# Nanobody variants against a Dyadobacter plasmid stabilization protein

Target, a plasmid stabilization protein from an unclassified Dyadobacter: MVVLFVNRFRKDLKSVPQNVRKKVFDVIQKLEAAESLEKSGLDCRKMEGQKSHEHYYRIRIGDWRIGVEYIHPDVTLLRVLSRGEIYKSFP

Starting nanobody, numbered sequentially along its chain: EVQLVESGGGLVQTGDSLRLSCAASGSTSIFFLEAWFRQAPGKQRELVARVDRRGRINYADFAKVRFTISRDTAKQTVYLQMSSLRPEDTAVYYCAVLDLLEDYWGQGTQVTVSS

Modelled complex:
């Protein structure tokens, strides 16, 4: 898939621990290699309570979450937040 | 930081071909893609073509048949081969590097297609 980044994600990434940053890089590589989000082998779920035109998902990496918008073939990385924080701030 | 310089724009006639070049200098992260965009007067900037770091290519619908994006990694240069040019292709063409850390844009090169 094509992986895209927004400025807010870039800011979030600077604030995470180095071990989390390395896991985010592994996620990006898996996303690039996969045909679809469903075939990525990542722990991914659609965010609940969305409108029909909204395509927000979160990817789990330990106690952290990557918030994404998925419109095939594009995966846009929007946020990387702690588990508790993502449900307050994402989408 | 990445610096991008477009070249190869100009005034051409309907049906002509033109090759745009984008020379890159500096360093990207390991996660980036390269793209051409265009902007006609009074219109929004639109994607023409992109190539990701794995070499996968996507075109806008208007570009699929007439335009070809290519990359020379050794020269750090991206090309846009345009053929069968039409007056509606008149625009400023920008190259871009969309990187994990920052988006980089060239200054643009004017392409003008006369009837």
């Amino acid at each position: 898939m094509v992986v895209l980044f927004v400025n807010r994600f870039r800011k979030d990434l600077k604030s995470v621990p180095q071990n989390v940053r390395k896991k985010v890089f592994d996620v990006i590589q898996k996303l690039e290699a996969a045909e679809s989000l469903e075939k990525s082998g990542l722990d991914c779920r659609k965010m609940e309570g969305q409108k029909s035109h909204e395509h927000y998902y979160r990817i789990r990496i330990g106690d952290w979450r990557i918030g994404v918008e998925y419109i095939h073939p594009d995966v846009t990385l929007l946020r990387v937040l702690s588990r508790g924080e993502i449900y307050k701030s994402f989408p | 930081e990445v610096q991008l310089v477009e070249s190869g724009g100009g005034l051409v006639q309907t049906g002509d071909s033109l090759r745009l070049s984008c020379a890159a200098s500096g360093s990207t992260s390991i996660f980036f893609l390269e793209a051409w965009f265009r902007q006609a007067p009074g219109k929004q900037r639109e994607l023409v073509a992109r190539v990701d770091r794995r070499g996968r290519i996507n075109y806008a619908d208007f570009a699929k048949v007439r335009f070809t994006i290519s990359r020379d990694t050794a020269k750090q240069t991206v090309y846009l081969q345009m053929s069968s040019l039409r007056p509606e292709d008149t625009a400023v063409y920008y190259c871009a590097v969309l990187d994990l850390l920052e988006d980089y844009w060239g200054q643009g090169t004017q392409v003008t297609v006369s009837s």

Every structure and outcome here is a model prediction, not an experimental result.

## 1. R53I and E102Y

With R53I and E102Y, the binder was predicted to hold the target far less firmly, leaving the starting design as the incumbent. Arg53 in CDR2 had formed a salt bridge with target Glu32, while Glu102 in CDR3 only grazed target Arg10. Isoleucine cannot pair with a carboxylate, but the variant could not be placed reliably and neither change was isolated.

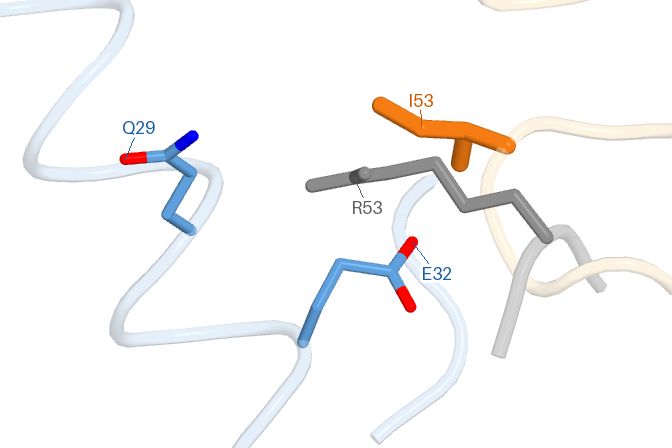
R53I beside Gln29 and Glu32, with the old side chain gray, the new one orange and target residues blue. Each close-up shows one of several predicted models, with close polar atoms joined by dashes; some don't hold up in repeat predictions, and the text doesn't count them.

## 2. D99W and L101Y

D99W with L101Y appeared to compromise predicted binding severely. In CDR3, Asp99 had made a backbone hydrogen bond to target Arg10, which Leu101 only brushed. No dependable complex emerged; either bulky ring may have disturbed the loop.

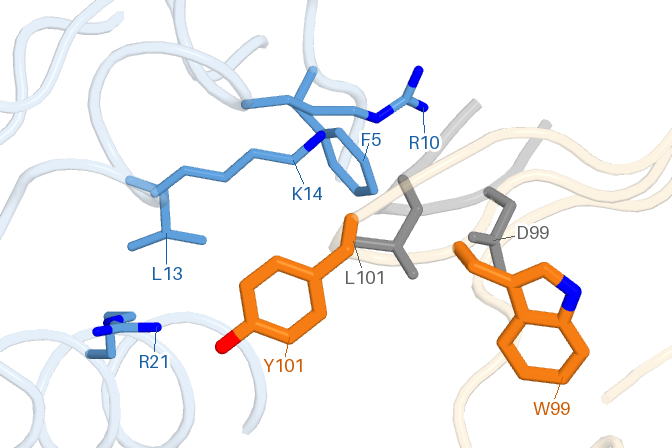
D99W and L101Y near target Phe5, Arg10, Leu13, Lys14 and Arg21.

## 3. D103E

With D103E, the modelled complex was less stable. Glu103 kept this CDR3 position's salt bridge to target Arg10 and also lay against that residue. Binder Arg50 gained contact with target Leu4, and binder Leu101 with target Leu13 and Lys14. These gains do not explain the decline, though the shorter aspartate may reach Arg10 with less strain.

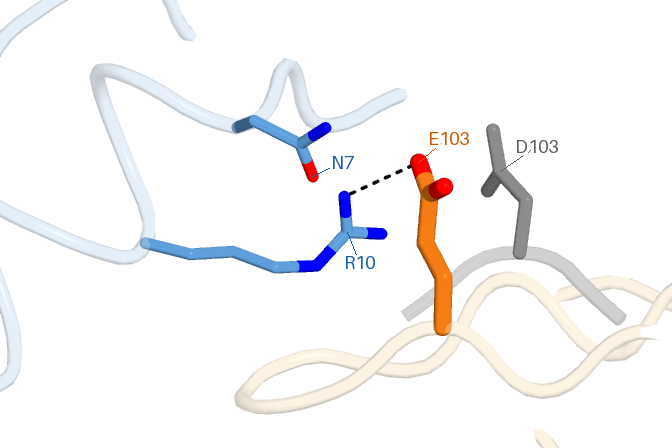
D103E with target Asn7 and Arg10.

## 4. L100S

Relative to the incumbent, L100S made the predicted interaction much weaker. Leu100 in CDR3 had nestled among target Phe5, Phe9, Leu13 and Phe25, its backbone hydrogen-bonded to target Arg10. The variant had no credible binding mode, probably because small, polar serine cannot fill that hydrophobic patch.

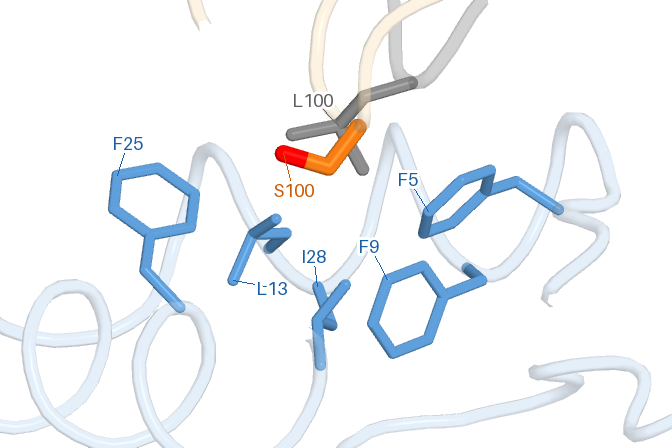
L100S among target Phe5, Phe9, Leu13, Phe25 and Ile28.

## 5. F31V and E102L

F31V with E102L was predicted to weaken binding sharply, and the binder's placement became uncertain. Phe31 in CDR1 had rested on target Phe5, Phe25, Ile28 and Gln29. Valine would cover much less of that surface, although leucine at the peripheral position 102 may share the blame.

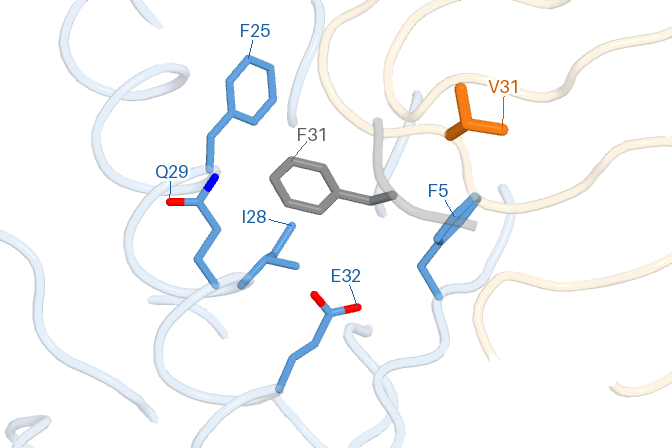
F31V facing target Phe5, Phe25, Ile28, Gln29 and Glu32.

## 6. R56N

With R56N, the modelled binder held the target far less firmly. Arg56 in CDR2 had touched target Met1 and hydrogen-bonded to the backbone of Met1 and Glu32. Asparagine has less reach, but without a trustworthy structure, lost bonds could not be separated from an effect of asparagine on the loop.

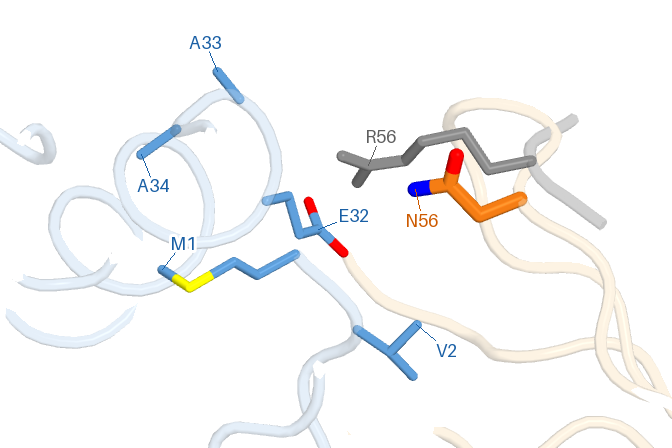
R56N near target Met1, Val2, Glu32, Ala33 and Ala34.

## 7. F31L and R53H

F31L with R53H appeared to undermine computed binding badly, yielding no reliable complex. Leucine removed the ring that had met target Phe5 and Phe25, while histidine, shorter than arginine and mostly neutral, was a poor candidate for the salt bridge to target Glu32. Either could have been responsible.

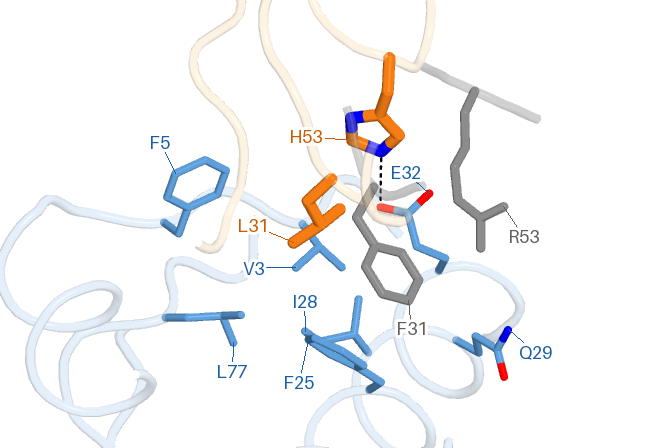
F31L and R53H near target Phe5, Phe25, Ile28, Gln29 and Glu32.

## 8. E102Q

Once the binder acquired E102Q, the predicted complex was more stable, and this variant became the incumbent. Glutamine, like glutamate, made only glancing contact with target Arg10. The contacts do not explain why removing a negative charge beside an arginine helped.

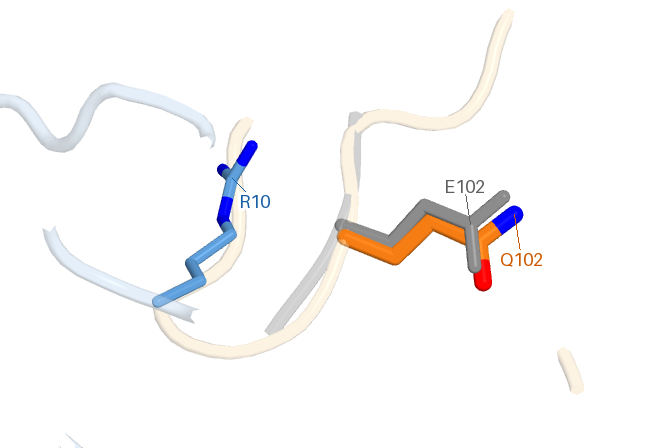
E102Q beside target Arg10.

## 9. F31I and N58D

Against the new incumbent, F31I with N58D made the computed interaction weaker. Ile31 kept no consistent hold on the target, and Asp58 in CDR2 lost asparagine's faint contact with target Val2 and Pro73. The binder shifted, bringing its Ser29 and Ile30 onto target Phe25, while its Arg50 lost target Val2 and the salt bridge to Asp74. Neighbors seemed to replace the ring only imperfectly, though N58D may also have contributed.

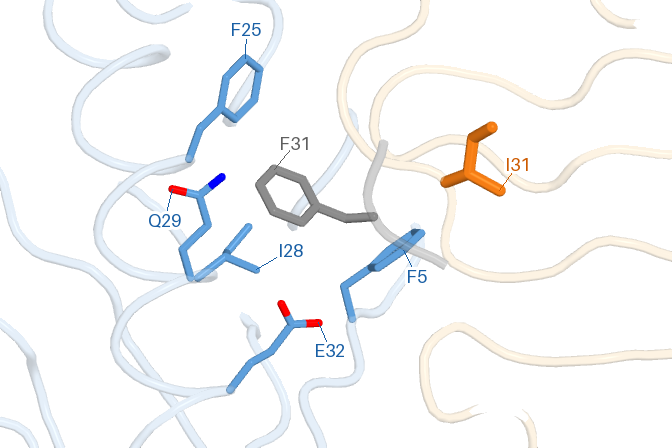
F31I with target Phe5, Phe25, Ile28, Gln29 and Glu32.

## 10. R54Y

R54Y was predicted to weaken binding. Arg54 in CDR2 had leaned on target Glu32. Tyrosine lay along the target strand from Val2 to Leu4, hydrogen-bonding to Glu32 and the Val3 backbone. However, the binder moved, and its Phe31 left target Phe5, Phe25 and Ile28. That loss apparently outweighed the gains, which included a salt bridge from binder Arg56 to target Asp74.

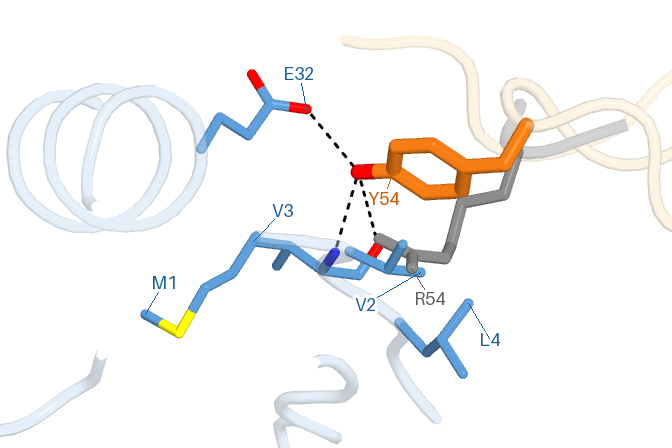
R54Y with target Met1 to Leu4 and Glu32, the old binder laid onto the new pose.

## 11. F31W

With F31W, the binder's predicted hold was far weaker, and its position was unresolved. Tryptophan is aromatic too, but may be too large for the space phenylalanine occupied among target Phe5, Phe25, Ile28 and Gln29. Shape appeared to matter as well as hydrophobicity.

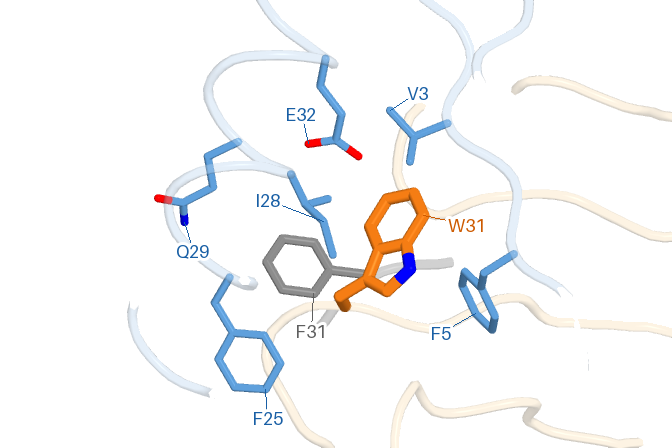
F31W among target Val3, Phe5, Phe25, Ile28, Gln29 and Glu32.

## 12. L101N

L101N appeared to boost predicted binding and joined E102Q in the incumbent. Both leucine and asparagine merely skimmed target Arg10, so no new contact accounted for the gain. A polar side chain may better suit a position with so little target surface to bury.

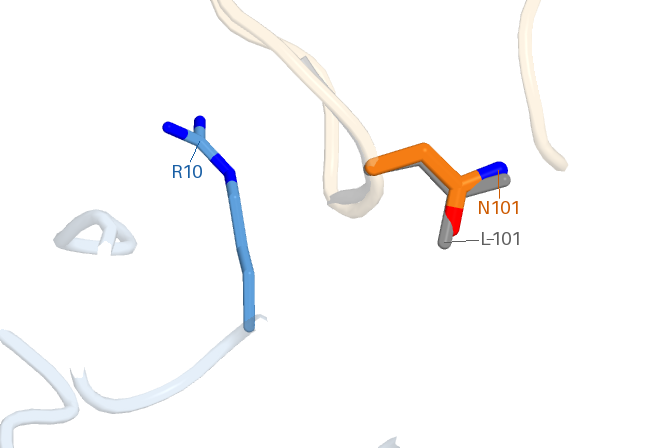
L101N beside target Arg10.

## 13. D99S

With D99S, the computed complex was much less stable and had no dependable geometry. Asp99 had bonded to target Arg10 through its backbone, which serine could also do in principle. The aspartate side chain may therefore help shape CDR3, or attract Arg10 from a distance.

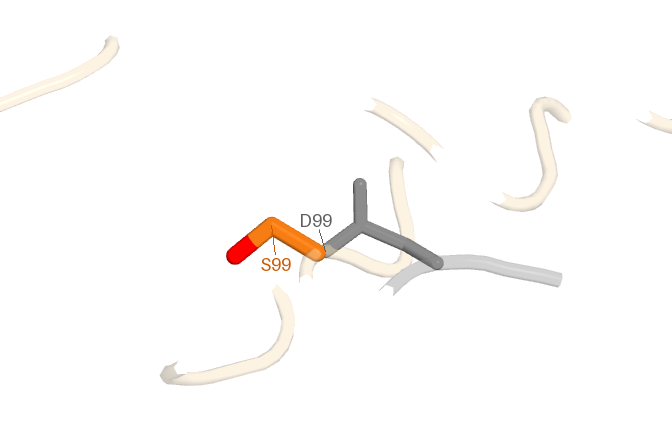
D99S, with no target residue close enough to be drawn.

## 14. R56L and Q102D

Relative to the incumbent, R56L with Q102D made the predicted interaction stronger, and both were carried forward. Leu56 had no lasting target contact, but binder Arg54 took over the hydrogen bonds to the backbone of target Met1 and Glu32. Asp102 lightly touched target Asn7 as well as Arg10. Neither change can be credited alone, but Arg56 proved replaceable here, so the R56N result may have reflected asparagine itself or the earlier background.

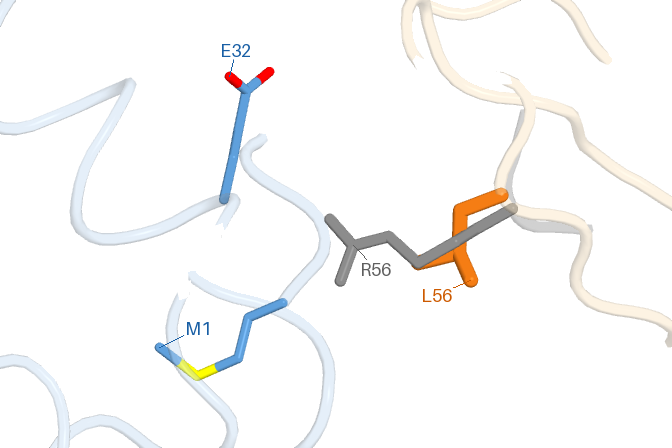
R56L near target Met1 and Glu32.

## 15. L33I and D103V

L33I with D103V was predicted to weaken binding greatly, leaving no convincing complex. Valine could not maintain the Asp103 salt bridge to target Arg10. Leu33 in CDR1 had only skirted target Val2, Val3 and Leu4, but isoleucine's different branching may also have mattered.

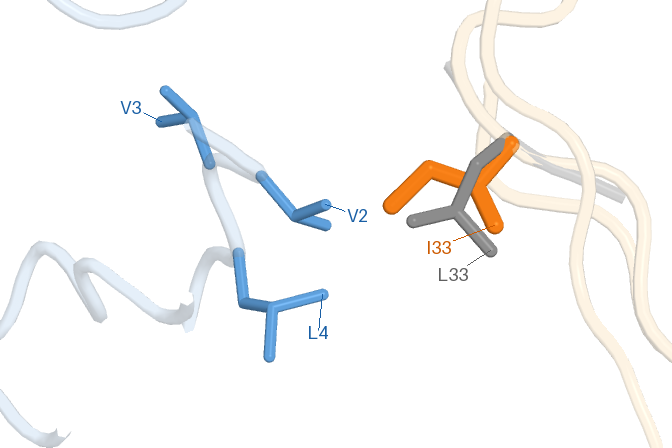
L33I near target Val2, Val3 and Leu4, the variant laid onto the earlier design's pose.

## 16. D99N and L100I

With D99N and L100I, the modelled binder held the target far less firmly. Both backbone hydrogen bonds to target Arg10 survived, and Ile100 still met target Phe5, Leu13 and Phe25, so the contacts do not explain the drop. The lost charge at 99 or the altered shape at 100 could be responsible.

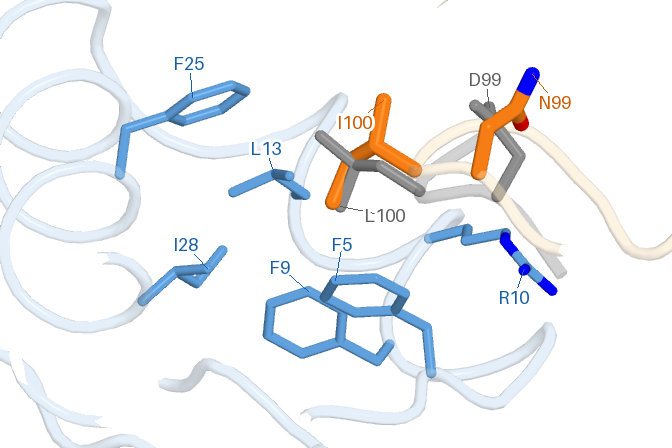
D99N and L100I with target Phe5, Phe9, Arg10, Leu13, Phe25 and Ile28.

## 17. L33E

L33E appeared to compromise predicted binding heavily, and the binder could not be positioned with confidence. Although Leu33 made little contact, it faced the nonpolar target strand of Val2, Val3 and Leu4, where a carboxylate would probably lose water without finding a charged partner.

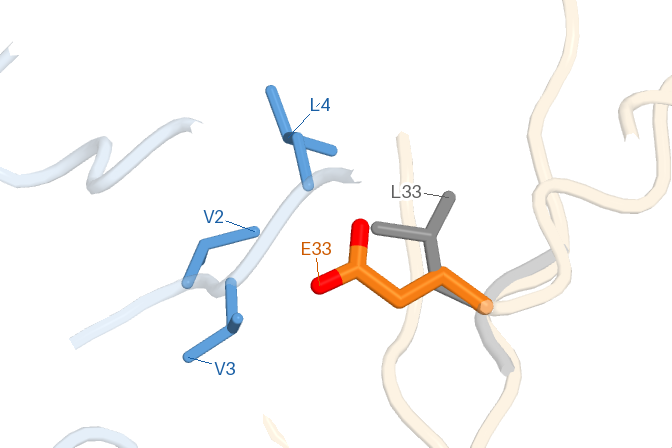
L33E near target Val2, Val3 and Leu4, the variant laid onto the earlier design's pose.

## 18. R53G

With R53G, the predicted complex was much less stable and its arrangement uncertain. Glycine removed the side chain that paired with target Glu32 and may also have loosened CDR2. This single change, consistent with the R53I and R53H variants, suggested that the salt bridge mattered.

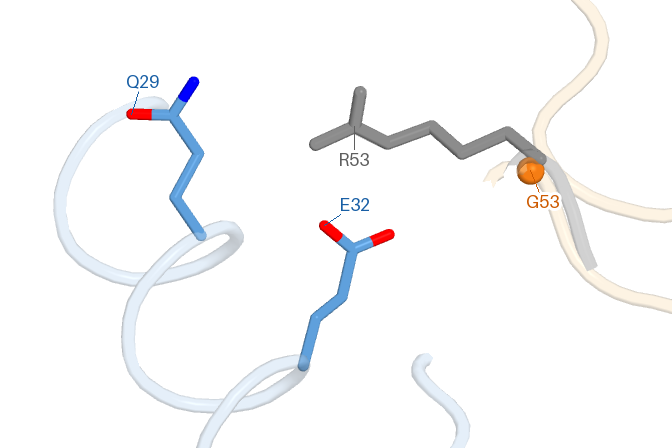
R53G near target Gln29 and Glu32, the variant laid onto the earlier design's pose.

## 19. I57T and N101L

Relative to the incumbent, I57T with N101L made the computed interaction weaker, and neither was kept. Position 57 in CDR2 had no persistent target contact either way, and position 101 still only grazed target Arg10. The result fitted the earlier preference for Asn101, though I57T was not isolated.

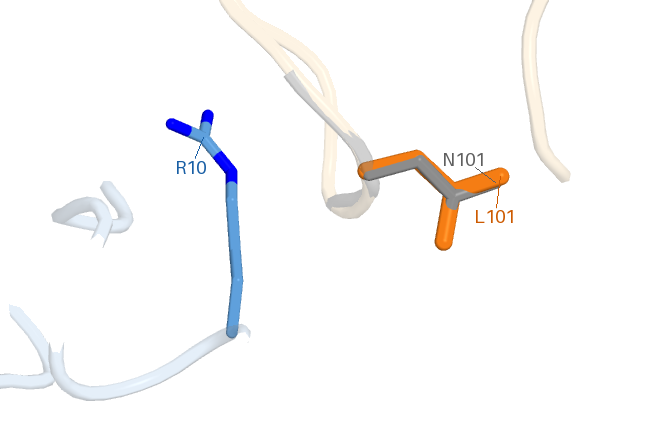
N101L beside target Arg10.

## What this target wants from a binder

The best design was variant 14, which differed from the start by R56L, L101N and E102D. It had a confidently modelled interface and was predicted to bind far better than the starting nanobody.

Final sequence: EVQLVESGGGLVQTGDSLRLSCAASGSTSIFFLEAWFRQAPGKQRELVARVDRRGLINYADFAKVRFTISRDTAKQTVYLQMSSLRPEDTAVYYCAVLDLNDDYWGQGTQVTVSS

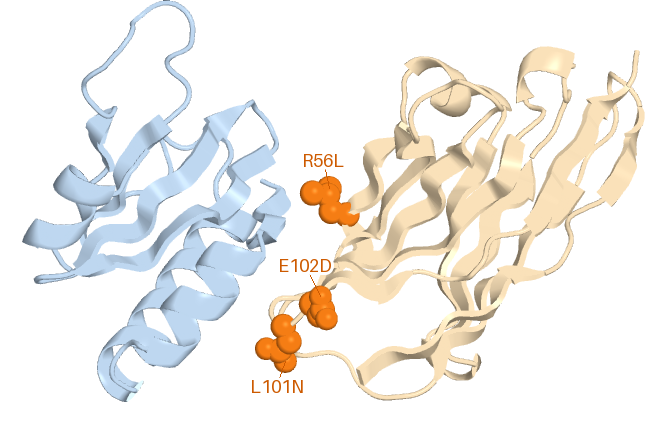
The whole final complex, with the target pale blue, the binder pale orange and side chains that differ from the start as orange spheres.

The predictions favor two closely fitted hydrophobic anchors on the binder: Phe31 against target Phe5, Phe25, Ile28 and Gln29, and Leu100 against target Phe5, Leu13 and Phe25. Every variant that altered either fared worse.

Around these, they favor complementary charges and backbone bonds. Binder Arg53 paired with target Glu32, Asp103 with target Arg10, and Arg50, which was never varied, with target Asp74. Binder Arg54 bonded to the backbone of target Met1 and Glu32, and Asp99 was preferred even though its bond to target Arg10 came from the backbone.

The predicted gains came at the margins, from asparagine at binder position 101, glutamine at 102, and then aspartate at 102 together with leucine at 56. The predictions argue against resizing the anchors, removing the paired charges, lengthening Asp103, or placing glutamate at 33 or asparagine at 56. They also caution against chasing extra contacts, especially those that pull Phe31 from its hydrophobic patch.